# Redesigning an antibody Fv against a Bacteroidota nucleotidyl transferase domain protein

The target was a polymerase nucleotidyl transferase domain-containing protein from Bacteroidota.

Target sequence: MLSKPEILNKLKSCKTELLKFGVTKIGLFGSMKRGDSNVKSDIDILIDFDSENETYDNYINTCFFLESLFKNTKLDIVSVNGLSPFIGLYIIKEVEYA

Starting Fv, numbered sequentially along each chain: VH: QVQLVQSGAEVKKPGSSVKVSCKASGYTFTDDAVSWVRQAPGQGLEYLGIIQPLFGSINYNEKFKGRVTITADKSTSTAYMELSSLRSEDTAVYYCARAYYDDEDGSLKIAVWGQGTMVTVSS VL: DVVMTQSPLSLPVTLGQPASISCRSSQSVVDEFGKERLYWFQQRPGQSPRRLIYEASNRSSGVPDRFSGSGSGTDFTLKISRVEAEDVGVYYCMQQNDKSVTFGQGTKLEIK

A model of the two together, with the target as the first chain:
Amino acid sequence: MLSKPEILNKLKSCKTELLKFGVTKIGLFGSMKRGDSNVKSDIDILIDFDSENETYDNYINTCFFLESLFKNTKLDIVSVNGLSPFIGLYIIKEVEYA
Amino acid sequence: QVQLVQSGAEVKKPGSSVKVSCKASGYTFTDDAVSWVRQAPGQGLEYLGIIQPLFGSINYNEKFKGRVTITADKSTSTAYMELSSLRSEDTAVYYCARAYYDDEDGSLKIAVWGQGTMVTVSS
Amino acid sequence: DVVMTQSPLSLPVTLGQPASISCRSSQSVVDEFGKERLYWFQQRPGQSPRRLIYEASNRSSGVPDRFSGSGSGTDFTLKISRVEAEDVGVYYCMQQNDKSVTFGQGTKLEIK
């Protein structure tokens, strides 16, 4: 199981590649960020696109790339524009950006 | 001091639209969501929808069948609610309310309600 | 959709006596973070609602300690240990999950 520092370092290492999909920010939230994860916990990832590159294709390609990076762990990948008005503010306040 | 100040009372004919404004002050407008709730005379509170101005994300109560449009203008710190195809049963006081998560106590807070806007729909 | 059912809908109370209001949800109001997204509001005559209780049991700032909330899952209670004249009004429970906001019907508290 990856630790919080290991996850954040992996995200940092791919920021240049993610820029090619238009991703300007990437961060960790949820149980892996808080430190209350278990072996079944998802890795919860928040991504933000620049406005010109927020396309379905870029979102999907970002998901495929990140899933290849974290092969044995389930990912939950959420874009900033996809955040719920009910819980999105909590996620924004919790997230730790790489 | 946090305040939500709403536009004034309106009298409307059936079939027309109304747009109610809610100007926020005393906090950073994009930090929190703005919800809309109405209350018909002698009735309870009814949720209409909510917007988070930072993301532009919106949730609507499906009961209104696309008659409600909620928007926000970040430059003026103002949220708007527009109700179209008005009916007599839409006569109500319309409230906006600030909703936010408080990091210190970990709660969703509906901390401040606007003063209410009376909308009367009559022929 | 989550249905919130309050009882009683009308509550006449003698000054200085306790009052109790029940709120039942059609499904759990516990969110993915383990918090109960259940709130109590007071609406005095002619005023906007104000929040009394958040997350089932926590008193909002400035709310007298004679108000308390309890319950879990689907069954919740607002209690007033000794009703005062200023407590006249309508009391609403509300849930807010990741998809909706729903109010109870309201309980009108009156001094008899």

All structures and binding outcomes described here were computed, not measured.

## CDR-H2 and the surface around target Pro85

The first variant carried heavy-chain Ser57→Leu, replacing a serine that hydrogen-bonded to the backbone of target Leu83. It was predicted to bind more avidly than the starting design and became the best design so far. The leucine lay against target Leu83 and Pro85, while heavy-chain Gln52 and Leu54 gained contact with target Ile92, and heavy-chain Phe55 lost target Leu83 and Gly88. Covering this nonpolar surface was probably worth more than a hydrogen bond that water could also supply.

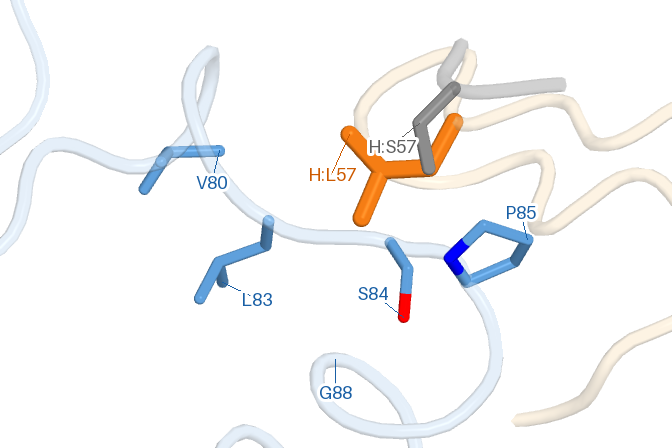
Heavy-chain Ser57→Leu near target Leu83 and Pro85, with the old binder laid onto the new pose, the old side chain gray, the new one orange and target residues blue. Each close-up shows one of several predicted models, with close polar atoms joined by dashes; the text follows the consensus of the predictions, so the two can differ.

Next, heavy-chain Phe55→Tyr/Tyr101→Asn was combined with light-chain Asp98→Trp. The phenylalanine had rested on target Val80 and Ile92, and the tyrosine on target Tyr90 and Lys93. The aspartate had touched target Ile87 and made a backbone hydrogen bond with target Ser84. The prediction was for worse binding, and the mutations were dropped. No reliable pose emerged, but adding polarity at two hydrophobic contacts may have been costly.

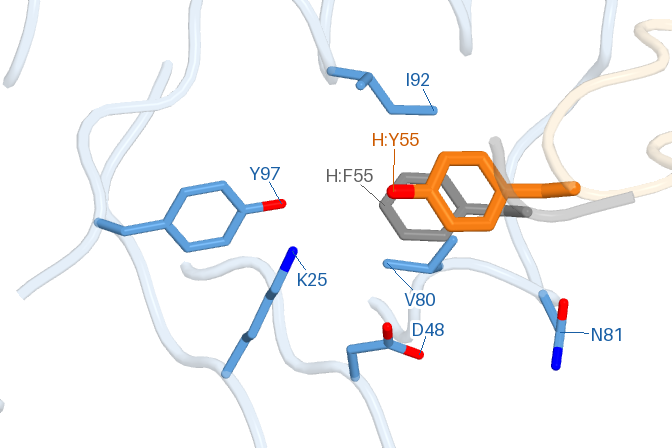
Heavy-chain Phe55→Tyr with target Asp48, Val80, Ile92 and Tyr97.

Heavy-chain Gln52→Lys/Phe55→Met/Leu57→Ser altered much of CDR-H2. The glutamine had contacted target Ile92, the phenylalanine target Val80 and Ile92, and the leucine target Leu83 and Pro85. The model put affinity far below that of the best design so far. The binding geometry was uncertain, though giving up the leucine probably explained part of the loss.

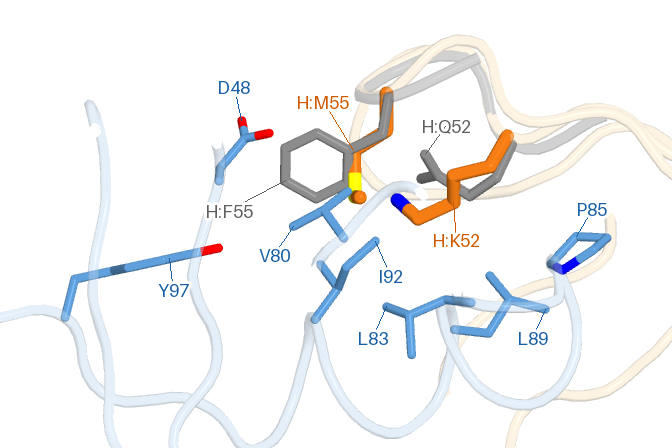
Heavy-chain Gln52→Lys/Phe55→Met, laid onto the earlier pose, near target Val80, Pro85, Leu89 and Ile92.

## The CDR3 loops and the helix around target Phe86

Heavy-chain Tyr101→Ser/Leu108→Ser shortened two CDR-H3 side chains. The tyrosine had leaned on target Tyr90 and Lys93, whereas the leucine only grazed target Leu89. This variant was expected to bind less avidly than the best design so far. It could not be placed with confidence, but two small hydroxyl-bearing residues would presumably cover this part of the helix poorly.

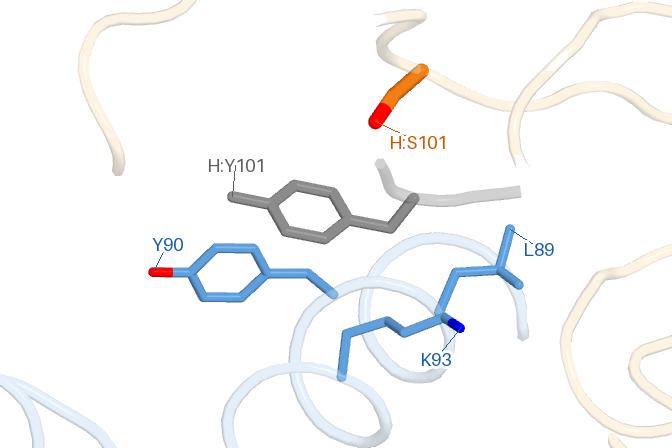
Heavy-chain Tyr101→Ser, laid onto the earlier pose, beside target Leu89, Tyr90 and Lys93.

In CDR-L3, light-chain Asp98→Gln/Ser100→Lys replaced the aspartate that met target Ser84 and Ile87 and a serine at the edge of target Phe86. With these mutations, predicted binding was diminished. The new contacts were unresolved, so a poor fit of lysine beside the hydrophobic patch was only one possible cause.

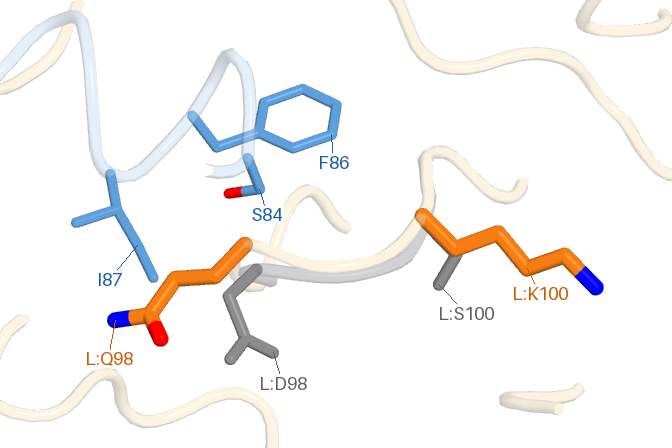
Light-chain Asp98→Gln/Ser100→Lys with target Ser84, Phe86 and Ile87.

Heavy-chain Ile50→Tyr came with light-chain Glu32→Trp. The isoleucine had sat against target Pro85 and Phe86, and the glutamate had just reached target Ile87. In the calculation, the pair appeared to impair binding. There was no dependable structure to inspect, but tyrosine may have been too large for the space the isoleucine filled.

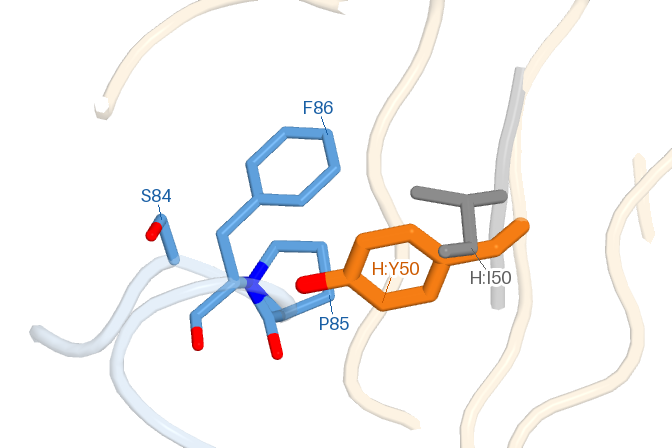
Heavy-chain Ile50→Tyr, laid onto the earlier pose, near target Ser84, Pro85 and Phe86.

Heavy-chain Leu57→Tyr/Ala99→Leu enlarged both the leucine on target Leu83 and Pro85 and an alanine that brushed target Leu89. This binder was predicted to bind far less avidly than the best design so far. Its pose remained uncertain. A long, flat ring may have fitted badly in the leucine's place, although the two mutations could not be judged separately.

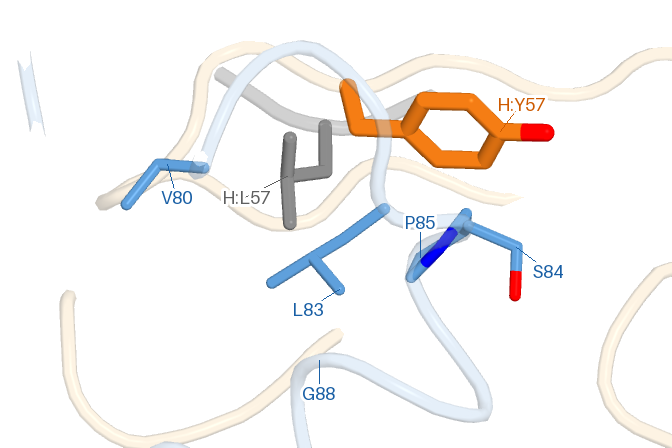
Heavy-chain Leu57→Tyr, laid onto the earlier pose, with target Val80, Leu83 and Pro85.

Heavy-chain Asn59→Phe was paired with light-chain Ser100→Leu. The asparagine had lain against target Pro85 and Phe86, and the serine had skimmed the latter. The computed result was worse binding, again without a trustworthy pose. Extra hydrophobicity near target Phe86 was apparently not sufficient, perhaps because the new ring crowded the site.

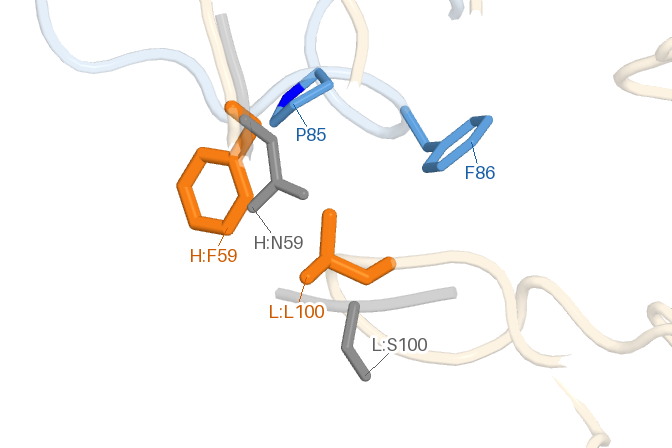
Heavy-chain Asn59→Phe and light-chain Ser100→Leu beside target Pro85 and Phe86.

Heavy-chain Asp105→Glu and light-chain Lys99→Met were more peripheral: the aspartate had no persistent target contact, and the lysine scarcely reached target Phe86. The model suggested higher affinity than before, and both mutations were carried forward. Neither new side chain engaged the target more than its predecessor, although heavy-chain Gln52 now reached target Leu89 and heavy-chain Leu57 reached target Ser84. Contacts at the mutated positions did not explain the gain, which may have been indirect.

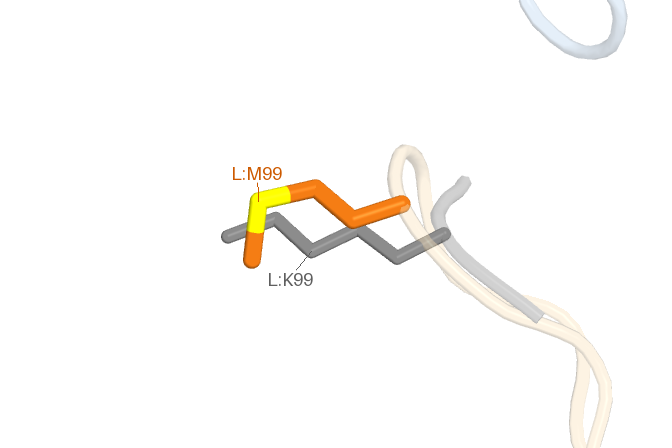
Light-chain Lys99→Met, with no target residue near enough to be drawn.

## The heavy-chain contacts from target Val80 to Lys93

Heavy-chain Ala33→Leu/Tyr101→Glu changed an alanine that touched target Leu89 and the tyrosine that by then spanned target Leu89, Tyr90 and Lys93. The variant was expected to bind far less avidly than the best design so far, and it gave no reliable pose. Glutamate could in principle pair with target Lys93, but it would probably also put a charge against nonpolar surface. The larger leucine may have added crowding.

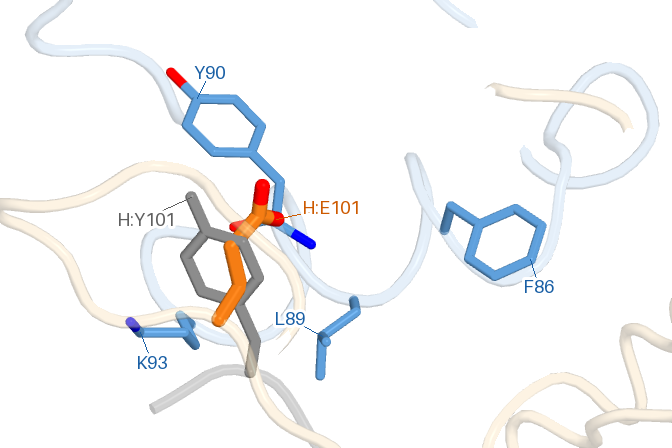
Heavy-chain Tyr101→Glu with target Phe86, Leu89, Tyr90 and Lys93.

Heavy-chain Leu57→Ile, made alone, exchanged the residue covering target Leu83, Ser84 and Pro85 for its isomer. With isoleucine present, predicted binding was greatly diminished. It touched target Val80, Leu83 and Pro85, but heavy-chain Gln52 lost target Pro85 and Leu89, and heavy-chain Asn59 lost target Phe86. Since size and hydrophobicity hardly changed, shape was the likely cause: branching next to the backbone may have altered how the whole loop sat.

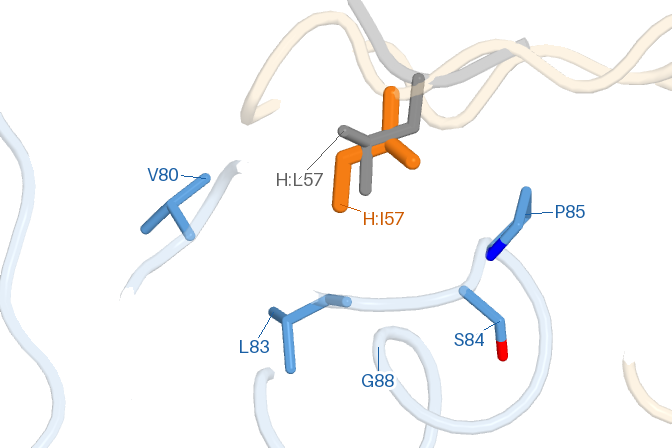
Heavy-chain Leu57→Ile among target Val80, Leu83, Ser84 and Pro85.

Heavy-chain Gln52→Val was tried with light-chain Phe33→Asp. The glutamine had contacted target Pro85, Leu89 and Ile92, while the phenylalanine lightly touched target Arg34. The pair appeared to have little effect on modelled binding and was not kept. Valine retained target Pro85 and Leu89 but fell short of Ile92, and the aspartate found no steady partner. The glutamine's amide was therefore probably dispensable.

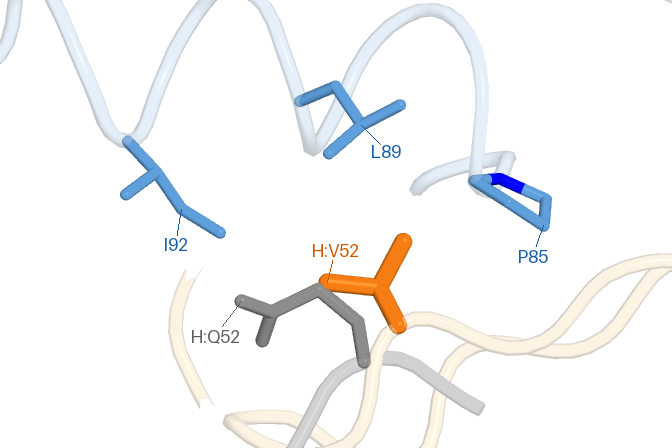
Heavy-chain Gln52→Val facing target Pro85, Leu89 and Ile92.

Heavy-chain Asp31→Leu and light-chain Ser100→Ile changed two rim residues, the first grazing target Leu89 and Ile92 and the second target Phe86. This binder was predicted to bind about as avidly as the best design so far, which stayed in place. Both contacts remained glancing, so the added hydrophobic surface was presumably left mostly unburied.

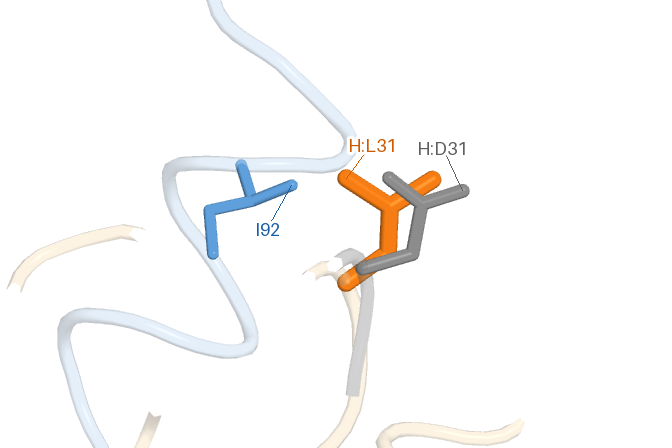
Heavy-chain Asp31→Leu near target Ile92.

Heavy-chain Tyr101→Val was then combined with light-chain Met99→Asp. The tyrosine had covered target Leu89, Tyr90 and Lys93, and the methionine had only brushed target Phe86. The prediction was for better binding, making this the best design so far. Valine kept the tyrosine's partners and added a backbone hydrogen bond with target Lys93. Heavy-chain Asp103 also formed a salt bridge to that lysine, and heavy-chain Leu108 a backbone hydrogen bond with target Tyr90. A compact hydrophobic residue may have let CDR-H3 settle closer to the helix. The light-chain aspartate remained marginal, though it could still have contributed.

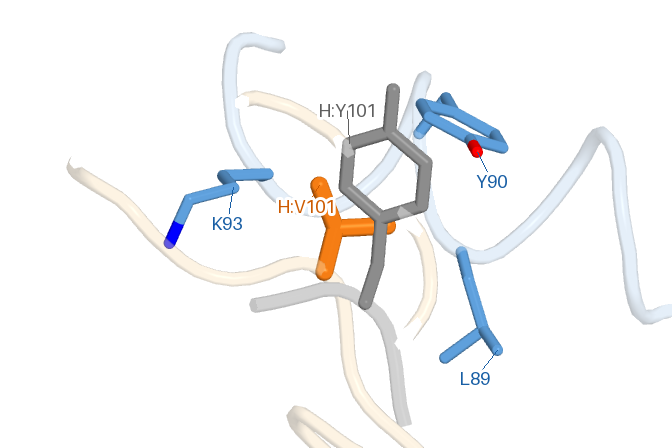
Heavy-chain Tyr101→Val alongside target Leu89, Tyr90 and Lys93.

Heavy-chain Ile50→Val/Phe55→Val trimmed the isoleucine on target Pro85 and Phe86 and the phenylalanine on target Val80 and Ile92. The model indicated much lower affinity than before. Heavy-chain Val55 kept both partners, but heavy-chain Val50 lost target Pro85. The neighbours rearranged, making some new contacts while heavy-chain Leu54, Leu57 and Asn59 lost target Ile92, Ser84 and Phe86, respectively. The smaller side chains probably left the hydrophobic core of the interface underfilled.

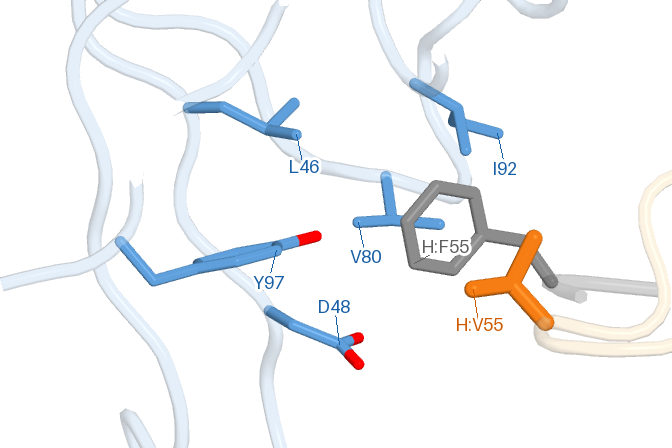
Heavy-chain Phe55→Val with target Leu46, Val80, Ile92 and Tyr97.

Heavy-chain Leu57→Ser/Val101→Tyr put back two starting residues. The leucine had been contacting target Val80, Leu83, Ser84 and Pro85, and the valine target Leu89, Tyr90 and Lys93. The variant was expected to bind far less avidly than the best design so far. No convincing pose was found, but the loss was consistent with the earlier gains involving these positions.

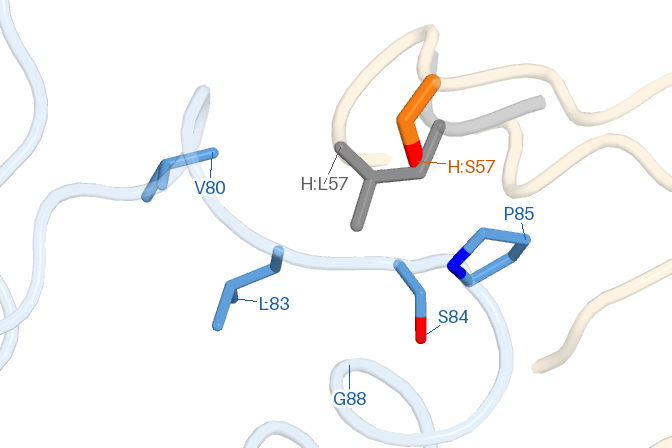
Heavy-chain Leu57→Ser, laid onto the earlier pose, near target Val80, Leu83, Ser84 and Pro85.

## The cleft between the chains at target Phe86

Heavy-chain Ile58→Trp/Ser107→Ile accompanied light-chain Gln96→Trp. The isoleucine and serine had been at the fringes of target Pro85 and Tyr90, respectively, and the glutamine had pressed against target Phe86. With all three present, computed binding was weaker. Each new residue kept the old partner without finding another, and heavy-chain Val101 lost its backbone hydrogen bond with target Lys93. The added bulk may have nudged CDR-H3 out of position.

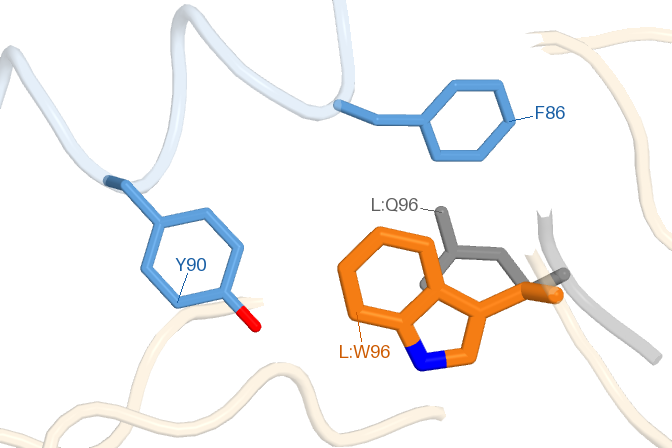
Light-chain Gln96→Trp beside target Phe86 and Tyr90.

Heavy-chain Ala33→Gly/Asn59→Leu/Ala99→Ile involved all three heavy-chain loops. The first alanine had rested on target Leu89, the asparagine on target Pro85 and Phe86, and the second alanine had hardly reached target Leu89. Together the mutations appeared to improve predicted binding, and they were kept. Glycine largely withdrew from target Leu89, while isoleucine engaged both it and target Phe86. Leucine offered a nonpolar surface to the asparagine's former partners, and heavy-chain Phe55 regained target Leu83 and Gly88. The glycine may have made room for the isoleucine, but no mutation could be credited individually.

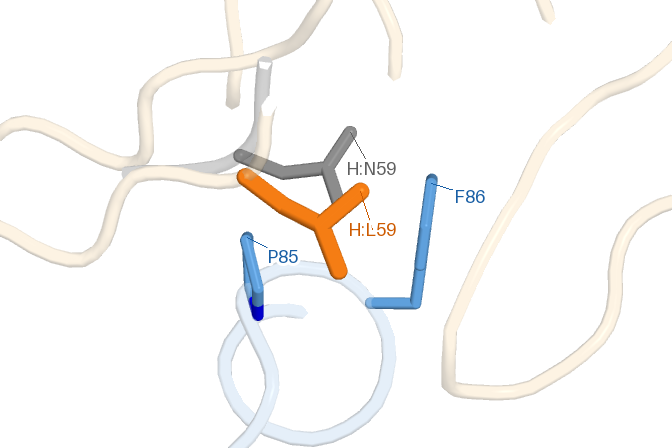
Heavy-chain Asn59→Leu against target Pro85 and Phe86.

## The interface as a whole

That last variant was the best overall and was predicted to bind far better than the starting design. It carried heavy-chain Ala33→Gly/Ser57→Leu/Asn59→Leu/Ala99→Ile/Tyr101→Val/Asp105→Glu and light-chain Lys99→Asp, and its interface was modelled with confidence.

Final design: VH: QVQLVQSGAEVKKPGSSVKVSCKASGYTFTDDGVSWVRQAPGQGLEYLGIIQPLFGLILYNEKFKGRVTITADKSTSTAYMELSSLRSEDTAVYYCARIYVDDEEGSLKIAVWGQGTMVTVSS VL: DVVMTQSPLSLPVTLGQPASISCRSSQSVVDEFGKERLYWFQQRPGQSPRRLIYEASNRSSGVPDRFSGSGSGTDFTLKISRVEAEDVGVYYCMQQNDDSVTFGQGTKLEIK

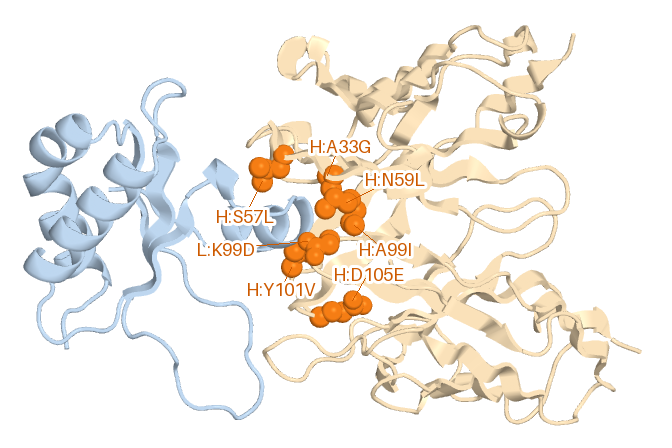
The whole final complex, with the target pale blue, the binder pale orange and side chains that differ from the start as orange spheres.

The predictions favored a closely fitted hydrophobic surface over target Val80, Leu83 and the helix from Pro85 to Lys93. The clearest preference was for leucine at heavy-chain position 57, on target Leu83 and Pro85, where single mutations placed it above both serine and isoleucine. Heavy-chain Ile50 and Phe55 seemed best retained, although their replacements were only tested in combinations.

Around target Phe86 and Leu89, the favored design used aliphatic residues at heavy-chain positions 59, 99 and 108, with a very small residue at heavy-chain position 33. Light-chain Gln96 and Val101 also lined the site for target Phe86, and light-chain Asp98 held target Ser84 and Ile87. Farther along the helix, the predictions favored a compact nonpolar residue at heavy-chain position 101, flanked by polar links from heavy-chain Asp103 to target Lys93 and from light-chain Arg37 to target Tyr90.

The changes to avoid, judging from variants with several mutations, were new aromatic rings at heavy-chain positions 50, 57 and 59 or light-chain position 96, small polar or acidic residues at heavy-chain position 101, and shortening of the hydrophobic side chains in CDR-H2. Hydrophobic residues added at the rim brought no consistent predicted gain, so the shape and placement of a side chain appeared to matter more than its hydrophobicity alone.